# Fitting an antibody Fv to the strands and loops of SmB9_25030

How does an antibody grip a surface where small nonpolar patches lie between charged side chains and exposed backbone? That was the problem posed by this site on the bacterial UPF0235 protein SmB9_25030. Covering such a surface displaces water, so the polar groups buried along the way need new partners.

Target sequence: MDTALAALVSTGDTLAVRVTPKARGGERIVVEDTPEGPRARVWVSAPPEDGKANAAVCRLVAKALGLPKSAVSVARGDTSREKLLHIAR

Starting Fv: VH: EVQLLESGGGLVQPGGSLRLSCAASGITFSNNYYMYWVRQAPGKGLEWIGSIIGGDGSKTYYADSAKGRFTISRDNSKNTLYLQMNSLRAEDTAVYYCARDGDDSLNGSDLWGQGTLVTVSS VL: DIQMTQSPSSLSASVGDRVTITCQASESVIFQLLAWYQQKPGKAPKLLIYRASTLQSGVPSRFSGSGSGTDFTLTISSLQPEDFATYYCQQGWSNKRNRITFGGGTKVEIK

A model of the two together, with the target as the first chain:
Amino acid sequence: MDTALAALVSTGDTLAVRVTPKARGGERIVVEDTPEGPRARVWVSAPPEDGKANAAVCRLVAKALGLPKSAVSVARGDTSREKLLHIAR
Amino acid sequence: EVQLLESGGGLVQPGGSLRLSCAASGITFSNNYYMYWVRQAPGKGLEWIGSIIGGDGSKTYYADSAKGRFTISRDNSKNTLYLQMNSLRAEDTAVYYCARDGDDSLNGSDLWGQGTLVTVSS
Amino acid sequence: DIQMTQSPSSLSASVGDRVTITCQASESVIFQLLAWYQQKPGKAPKLLIYRASTLQSGVPSRFSGSGSGTDFTLTISSLQPEDFATYYCQQGWSNKRNRITFGGGTKVEIK
């Protein structure tokens, strides 16, 4: 369980993420504060095409939160590197 | 040509039900569009009612004013969005618009229907 | 939900005036997902600005948006006769909930 990520989503059902597809340095999640509010940076190996990065992001976030992969979906930003994910508990 | 067209408005008594439709042309209700309903009471501002995401329509979100009474659904074979309104009250009297977000679902609501009037009155 | 406080509720202005409308959110608007709309009587809203400062295609350059976090501004640099309308801000997402909130509107009237 990623405790920083879990704390970020503890008060709601939405997670703001910034996604880097085709990442070479391994898949990872980093929680960061920004002037516009907290969000997660997510690196995935998958390419952006055909929803592959989106599926990888949802899988990685679900794993980090200890949830089934079906519990995480893209709510907004399907074709953007900036996304809002829905977290079902 | 891309457009949204609402229909199904009319006069209904309190406690009644009404189903609004939003027919889309020039776009496909695939996984890439975030669609929603917004209403505007006469002389008042805009009020978001609820949203539906994804081509499968699996995720819906509702304003507190609509929760439990209104249901958003879609029929992909007809390229149509629906708003089922039950237990209608006088304060539900409004013009109802359907709208979509821009191409990446982050670009604001670039496409709106013309609106359909719902009047709830004895 | 994020509350959007829009100011002023109405204003009177002359053609050529610089008009400024503000919108304040009760919590930070993530990704600058704030939009501005123009609405004329009997018509659907028309998108002017998205992502706080990006001008929608086909919208005249006299419209501009600025701001981030909780404070946002729509500016009309030189008001034209077709700009007499009601203006709404809209936040699209909060960092906690996938919900939409509109400001209360600003009616711009001819002086």

All structures and outcomes here were computed, and none was confirmed by experiment. HC and LC mark the binder's heavy and light chains, each numbered sequentially. Every variant was made from the best design so far, called the template, and compared with it.

## HC L106F

HC L106 in CDR-H3 rested against target G77. Replacing it with phenylalanine was predicted to diminish binding, and the variant had no reliable pose. Glycine lets a partner approach the backbone closely, and a rigid ring may have fitted that spot poorly.

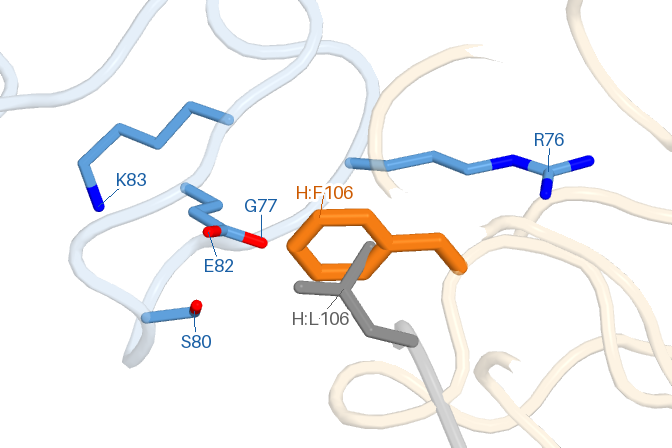
HC L106F, with the old side chain in gray, the new one in orange, and target R76, G77, S80, E82 and K83 in blue. Here and below, any dashes link polar atoms that lie close in one sampled model; the text counts only contacts that most of the models share.

## LC R99P

In CDR-L3, LC R99 had no consistent contact with the target. The calculation disfavored proline and left the complex's geometry uncertain. No lost contact explains this, though proline could have distorted the loop.

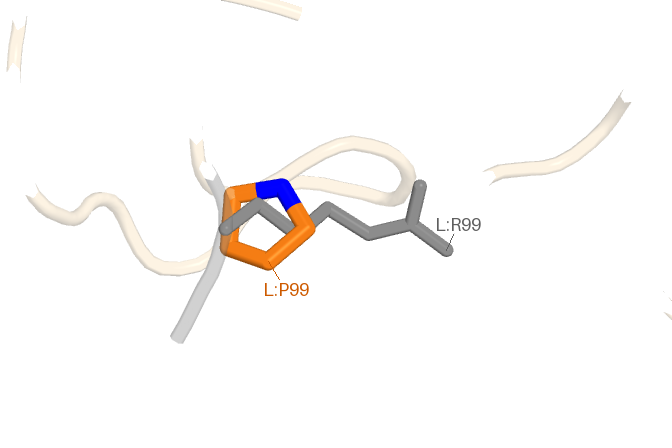
LC R99P superimposed on the template's pose, with no target residue near enough to show.

## LC N98R

The neighboring LC N98 only grazed target D13, T14, A75 and R76. Arginine here was computed to be unfavorable, with no dependable binding mode. A longer, positive side chain may have been hard to accommodate beside target R76.

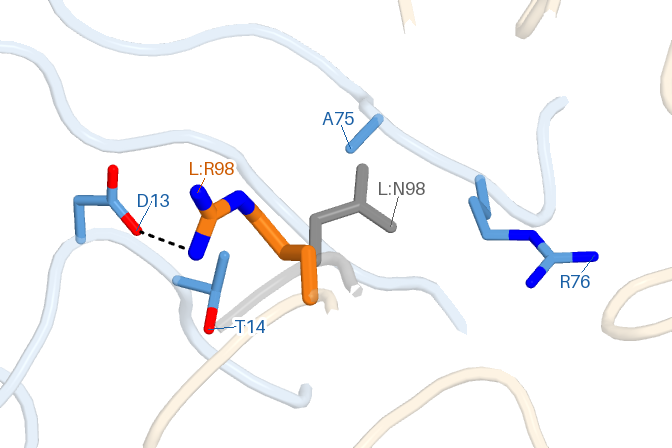
LC N98R with target D13, T14, A75 and R76.

## LC S94M

LC S94, also in CDR-L3, brushed target T14. The change to methionine was predicted to diminish binding. The Fv could not be placed with confidence, so crowding of the loop is only a possible cause.

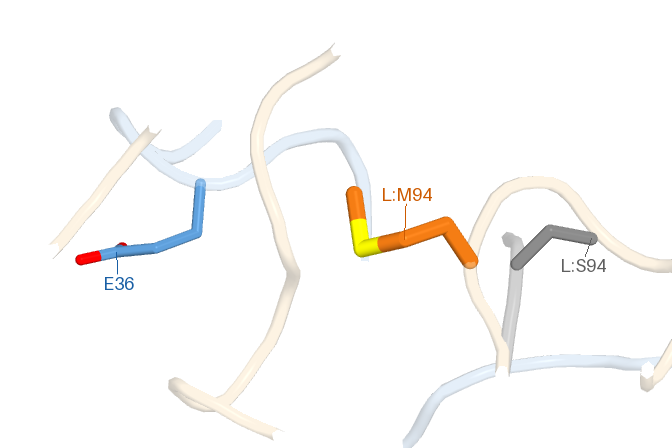
LC S94M shown with target E36.

## HC L106S

This variant exchanged the leucine lying on target G77 for a small, polar serine. It was disfavored by the calculation and yielded no trustworthy pose. Serine probably offered too little nonpolar surface to replace leucine.

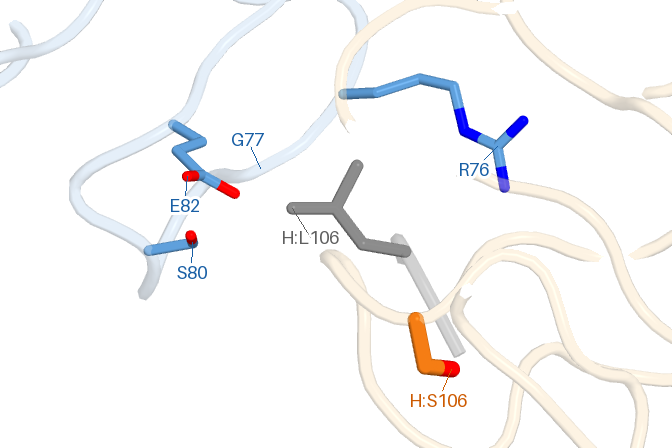
HC L106S with target R76, G77, S80 and E82.

## HC S105P

HC S105 in CDR-H3 lay against target R76. Proline was computed to be unfavorable, and the docking was uncertain. Because proline removes the backbone NH and restricts rotation, it may have kept the loop from following the target's surface.

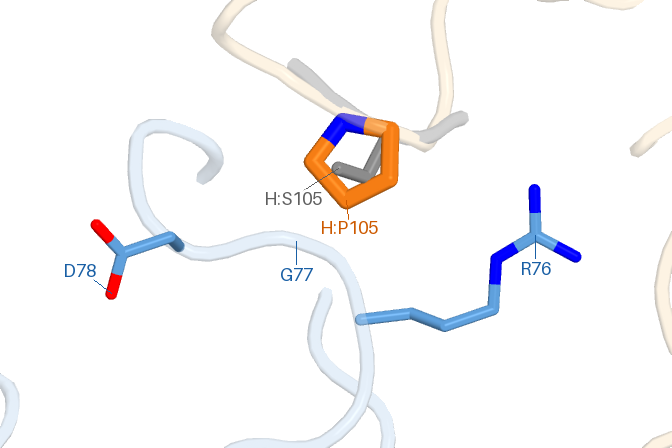
HC S105P beside target R76, G77 and D78.

## LC F31L

The ring of LC F31 in CDR-L1 covered target A16, E82, K83 and L84. Leucine in its place was predicted to diminish binding. No reliable pose emerged, but the result suggests that a smaller hydrophobic group could not match the ring's broad coverage.

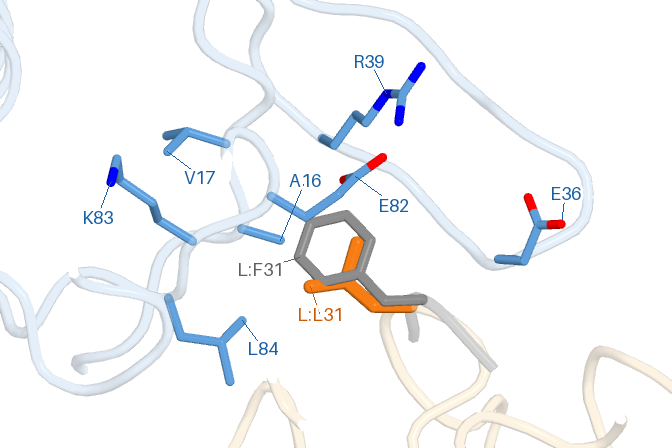
LC F31L among target A16, V17, E36, R39, E82, K83 and L84.

## HC Y34F

HC Y34 in CDR-H1 leaned on target R76. Phenylalanine, which lacks only the hydroxyl, was predicted to boost binding, and this variant became the template.

The ring still met target R76. Elsewhere, HC D104 gained packing against target G77 and hydrogen bonds to the backbone and side chain of target T79. Removing a hydroxyl that had no hydrogen bond to the target may have eased burial and let CDR-H3 settle closer.

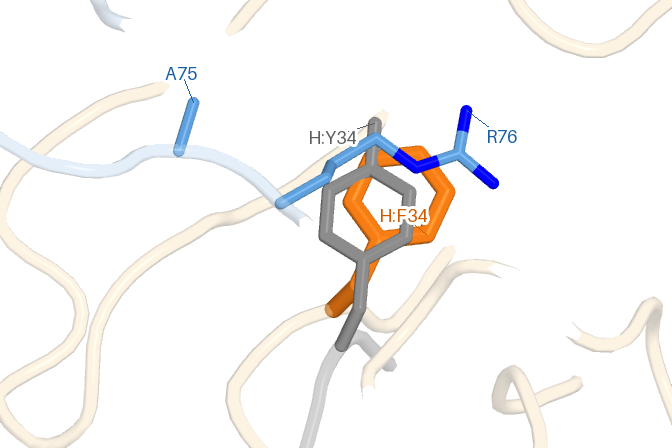
HC Y34F with target A75 and R76.

## HC K59I

In CDR-H2, HC K59 touched target H86. The calculation favored isoleucine, so the template now carried HC Y34F + HC K59I.

Isoleucine kept the histidine contact, while HC L106 gained one with target R76. A compact nonpolar side chain can plausibly cover the histidine ring without the cost of partly desolvating a charge.

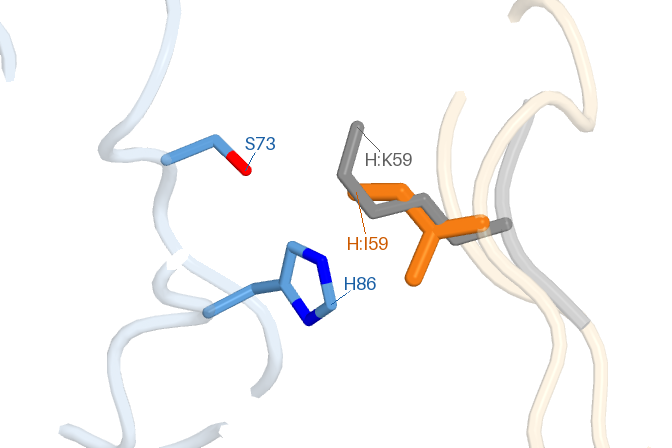
HC K59I next to target S73 and H86.

## LC S94G

In this template, LC S94 made no persistent target contact. Glycine was computed to be favorable and was carried forward with both HC changes.

Glycine had no steady contact either, but LC L33 now reached target L84, and HC Y61 lost its packing against target D13. The effect was probably indirect. Together with the methionine result, it suggests that CDR-L3 benefited from less bulk or more backbone freedom here.

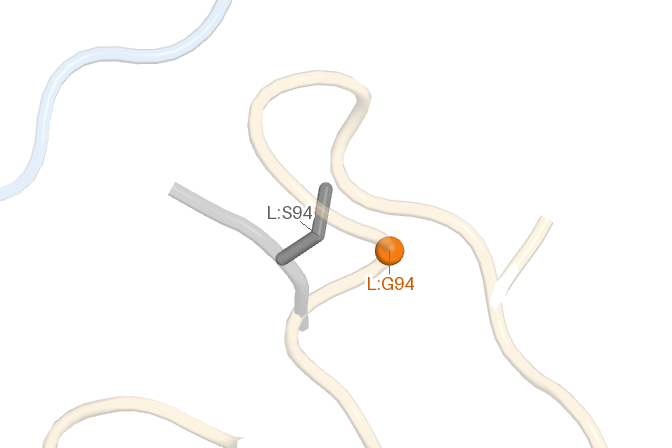
LC S94G, with no target residue close enough to draw.

## LC S28Q

LC S28 in CDR-L1 sat against target E36. Glutamine was predicted to diminish binding sharply, and serine was retained.

The new side chain still touched target E36 and added hydrogen bonds to the backbone of target P35 and G37. LC F31 gained contact with target K83 and LC W93 with target T14, while LC L33 left target L84. These contacts do not readily explain so large a penalty, a reminder that extra hydrogen bonds need not improve an interface.

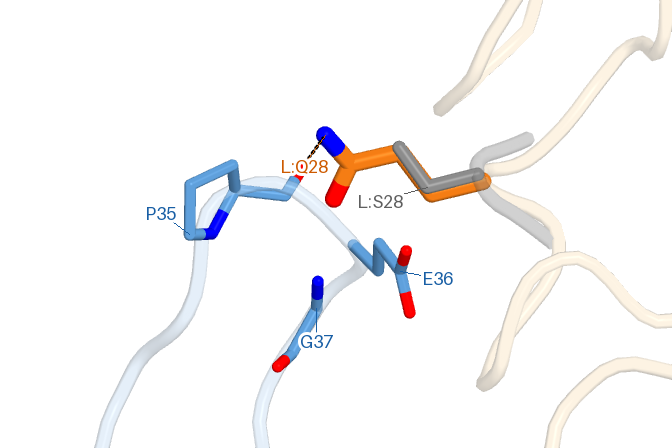
LC S28Q alongside target P35, E36 and G37.

## HC Y33Q

HC Y33 in CDR-H1 had no lasting contact with the target. With glutamine, predicted binding was essentially unchanged, so the template stayed as it was.

Glutamine also made no steady contact. HC L106 gained a backbone hydrogen bond to target R76, while HC S105 lost its bond and packing there, and HC D104 lost its backbone pairing with target G77. These shifts in CDR-H3 apparently had little net effect.

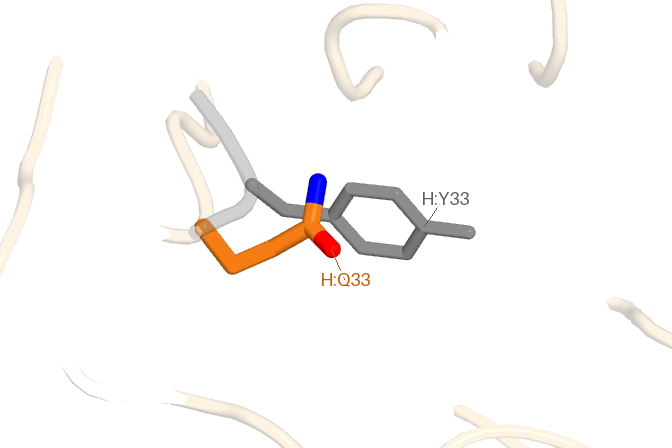
HC Y33Q, with no target residue within drawing range.

## LC K96V

LC K96 in CDR-L3 paired its backbone with those of target D13 and T14. Its side chain lay against target L8 and hydrogen-bonded to that residue's backbone. Valine was strongly disfavored by the calculation and was not kept.

The backbone pairing survived, with an added bond to target T14, but both interactions with target L8 vanished. LC W93 traded target A16 for T14, and LC L33 lost target L84. Valine probably lacked both the reach and the amine needed to engage the target's helix.

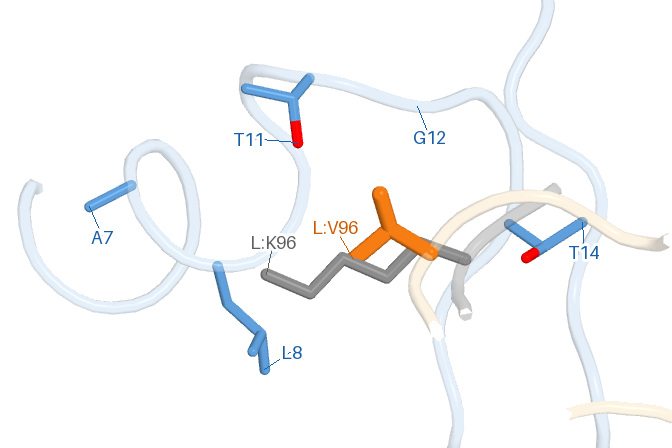
LC K96V with target A7, L8, T11, G12 and T14.

## LC W93S

The indole of LC W93 in CDR-L3 spanned target A16 and L84. Serine was computed to be unfavorable, so tryptophan stayed. The small side chain only skimmed target R76 and L84, presumably leaving the nonpolar patch less well covered.

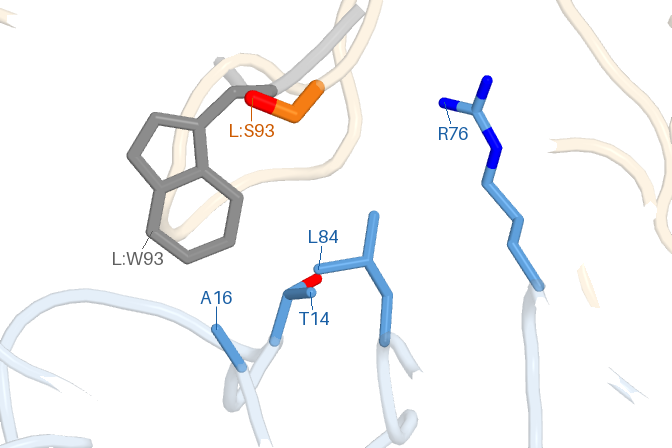
LC W93S with target T14, A16, R76 and L84.

## LC F31N

By now LC F31 contacted target A16, V17, R39, E82 and L84, and its backbone hydrogen-bonded to target E36. Asparagine was predicted to diminish binding greatly, and the variant had no credible pose. As with leucine, losing the broad aromatic face is the likely cause, perhaps compounded here by placing an amide over nonpolar residues.

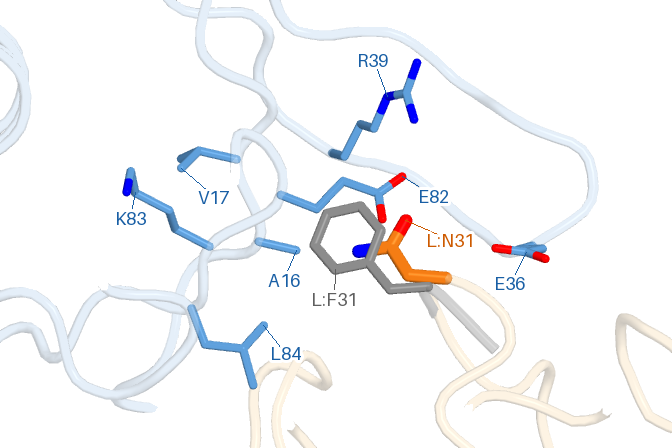
LC F31N superimposed on the template's pose, with target A16, V17, E36, R39, E82, K83 and L84.

## HC L106A

HC L106 in the template pressed against both target R76 and G77. Trimming it to alanine was computed to be highly unfavorable.

Alanine made only a backbone hydrogen bond to target R76. The backbone bonds from HC D104 to target G77 and from HC S105 to target R76 disappeared, as did the packing of HC Y61 on target H86. New contacts from HC D103 to target T79 and from LC W93 to target R76 and E82 evidently did not compensate. With phenylalanine and serine also disfavored, leucine's size and shape seem to have suited this spot.

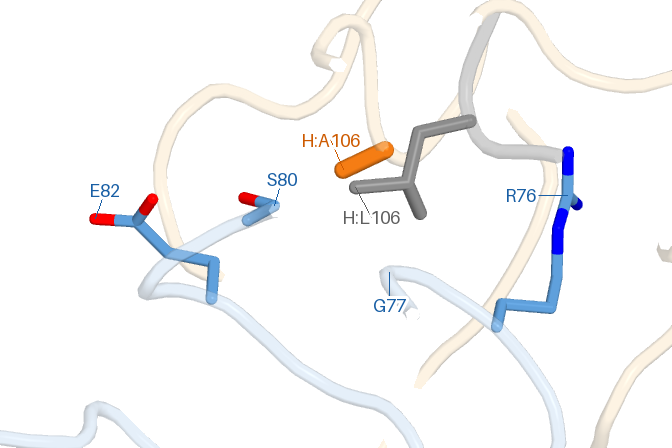
HC L106A with target R76, G77, S80 and E82.

## The resulting design and what the target wants

The best design was HC Y34F + HC K59I + LC S94G. Together, these changes were predicted to boost binding greatly over the starting Fv, and the interface was modelled with confidence.

Final Fv: VH: EVQLLESGGGLVQPGGSLRLSCAASGITFSNNYFMYWVRQAPGKGLEWIGSIIGGDGSITYYADSAKGRFTISRDNSKNTLYLQMNSLRAEDTAVYYCARDGDDSLNGSDLWGQGTLVTVSS VL: DIQMTQSPSSLSASVGDRVTITCQASESVIFQLLAWYQQKPGKAPKLLIYRASTLQSGVPSRFSGSGSGTDFTLTISSLQPEDFATYYCQQGWGNKRNRITFGGGTKVEIK

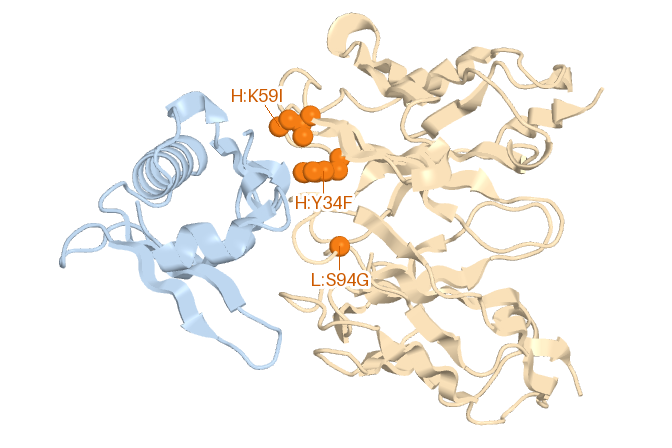
The whole final complex, with the target in pale blue, the binder in pale orange and the side chains that differ from the start as orange spheres.

Around target R76 and G77, the predictions favor phenylalanine at HC 34 and leucine at HC 106. In the model, these worked alongside a salt bridge from HC D101 to target R76 and hydrogen bonds from HC D104 along target G77 to S80, although neither aspartate was varied. At target H86, they favor nonpolar isoleucine over lysine at HC 59, beside HC Y61.

Over target A16 and L84, the predictions favor large aromatics at LC 31 and LC 93. They also prefer a long lysine at LC 96 to reach target L8, glycine at LC 94, and serine over glutamine at LC 28. They argue against shrinking those aromatics, making HC 106 larger or smaller, putting arginine at LC 98, or introducing proline at HC 105 or LC 99.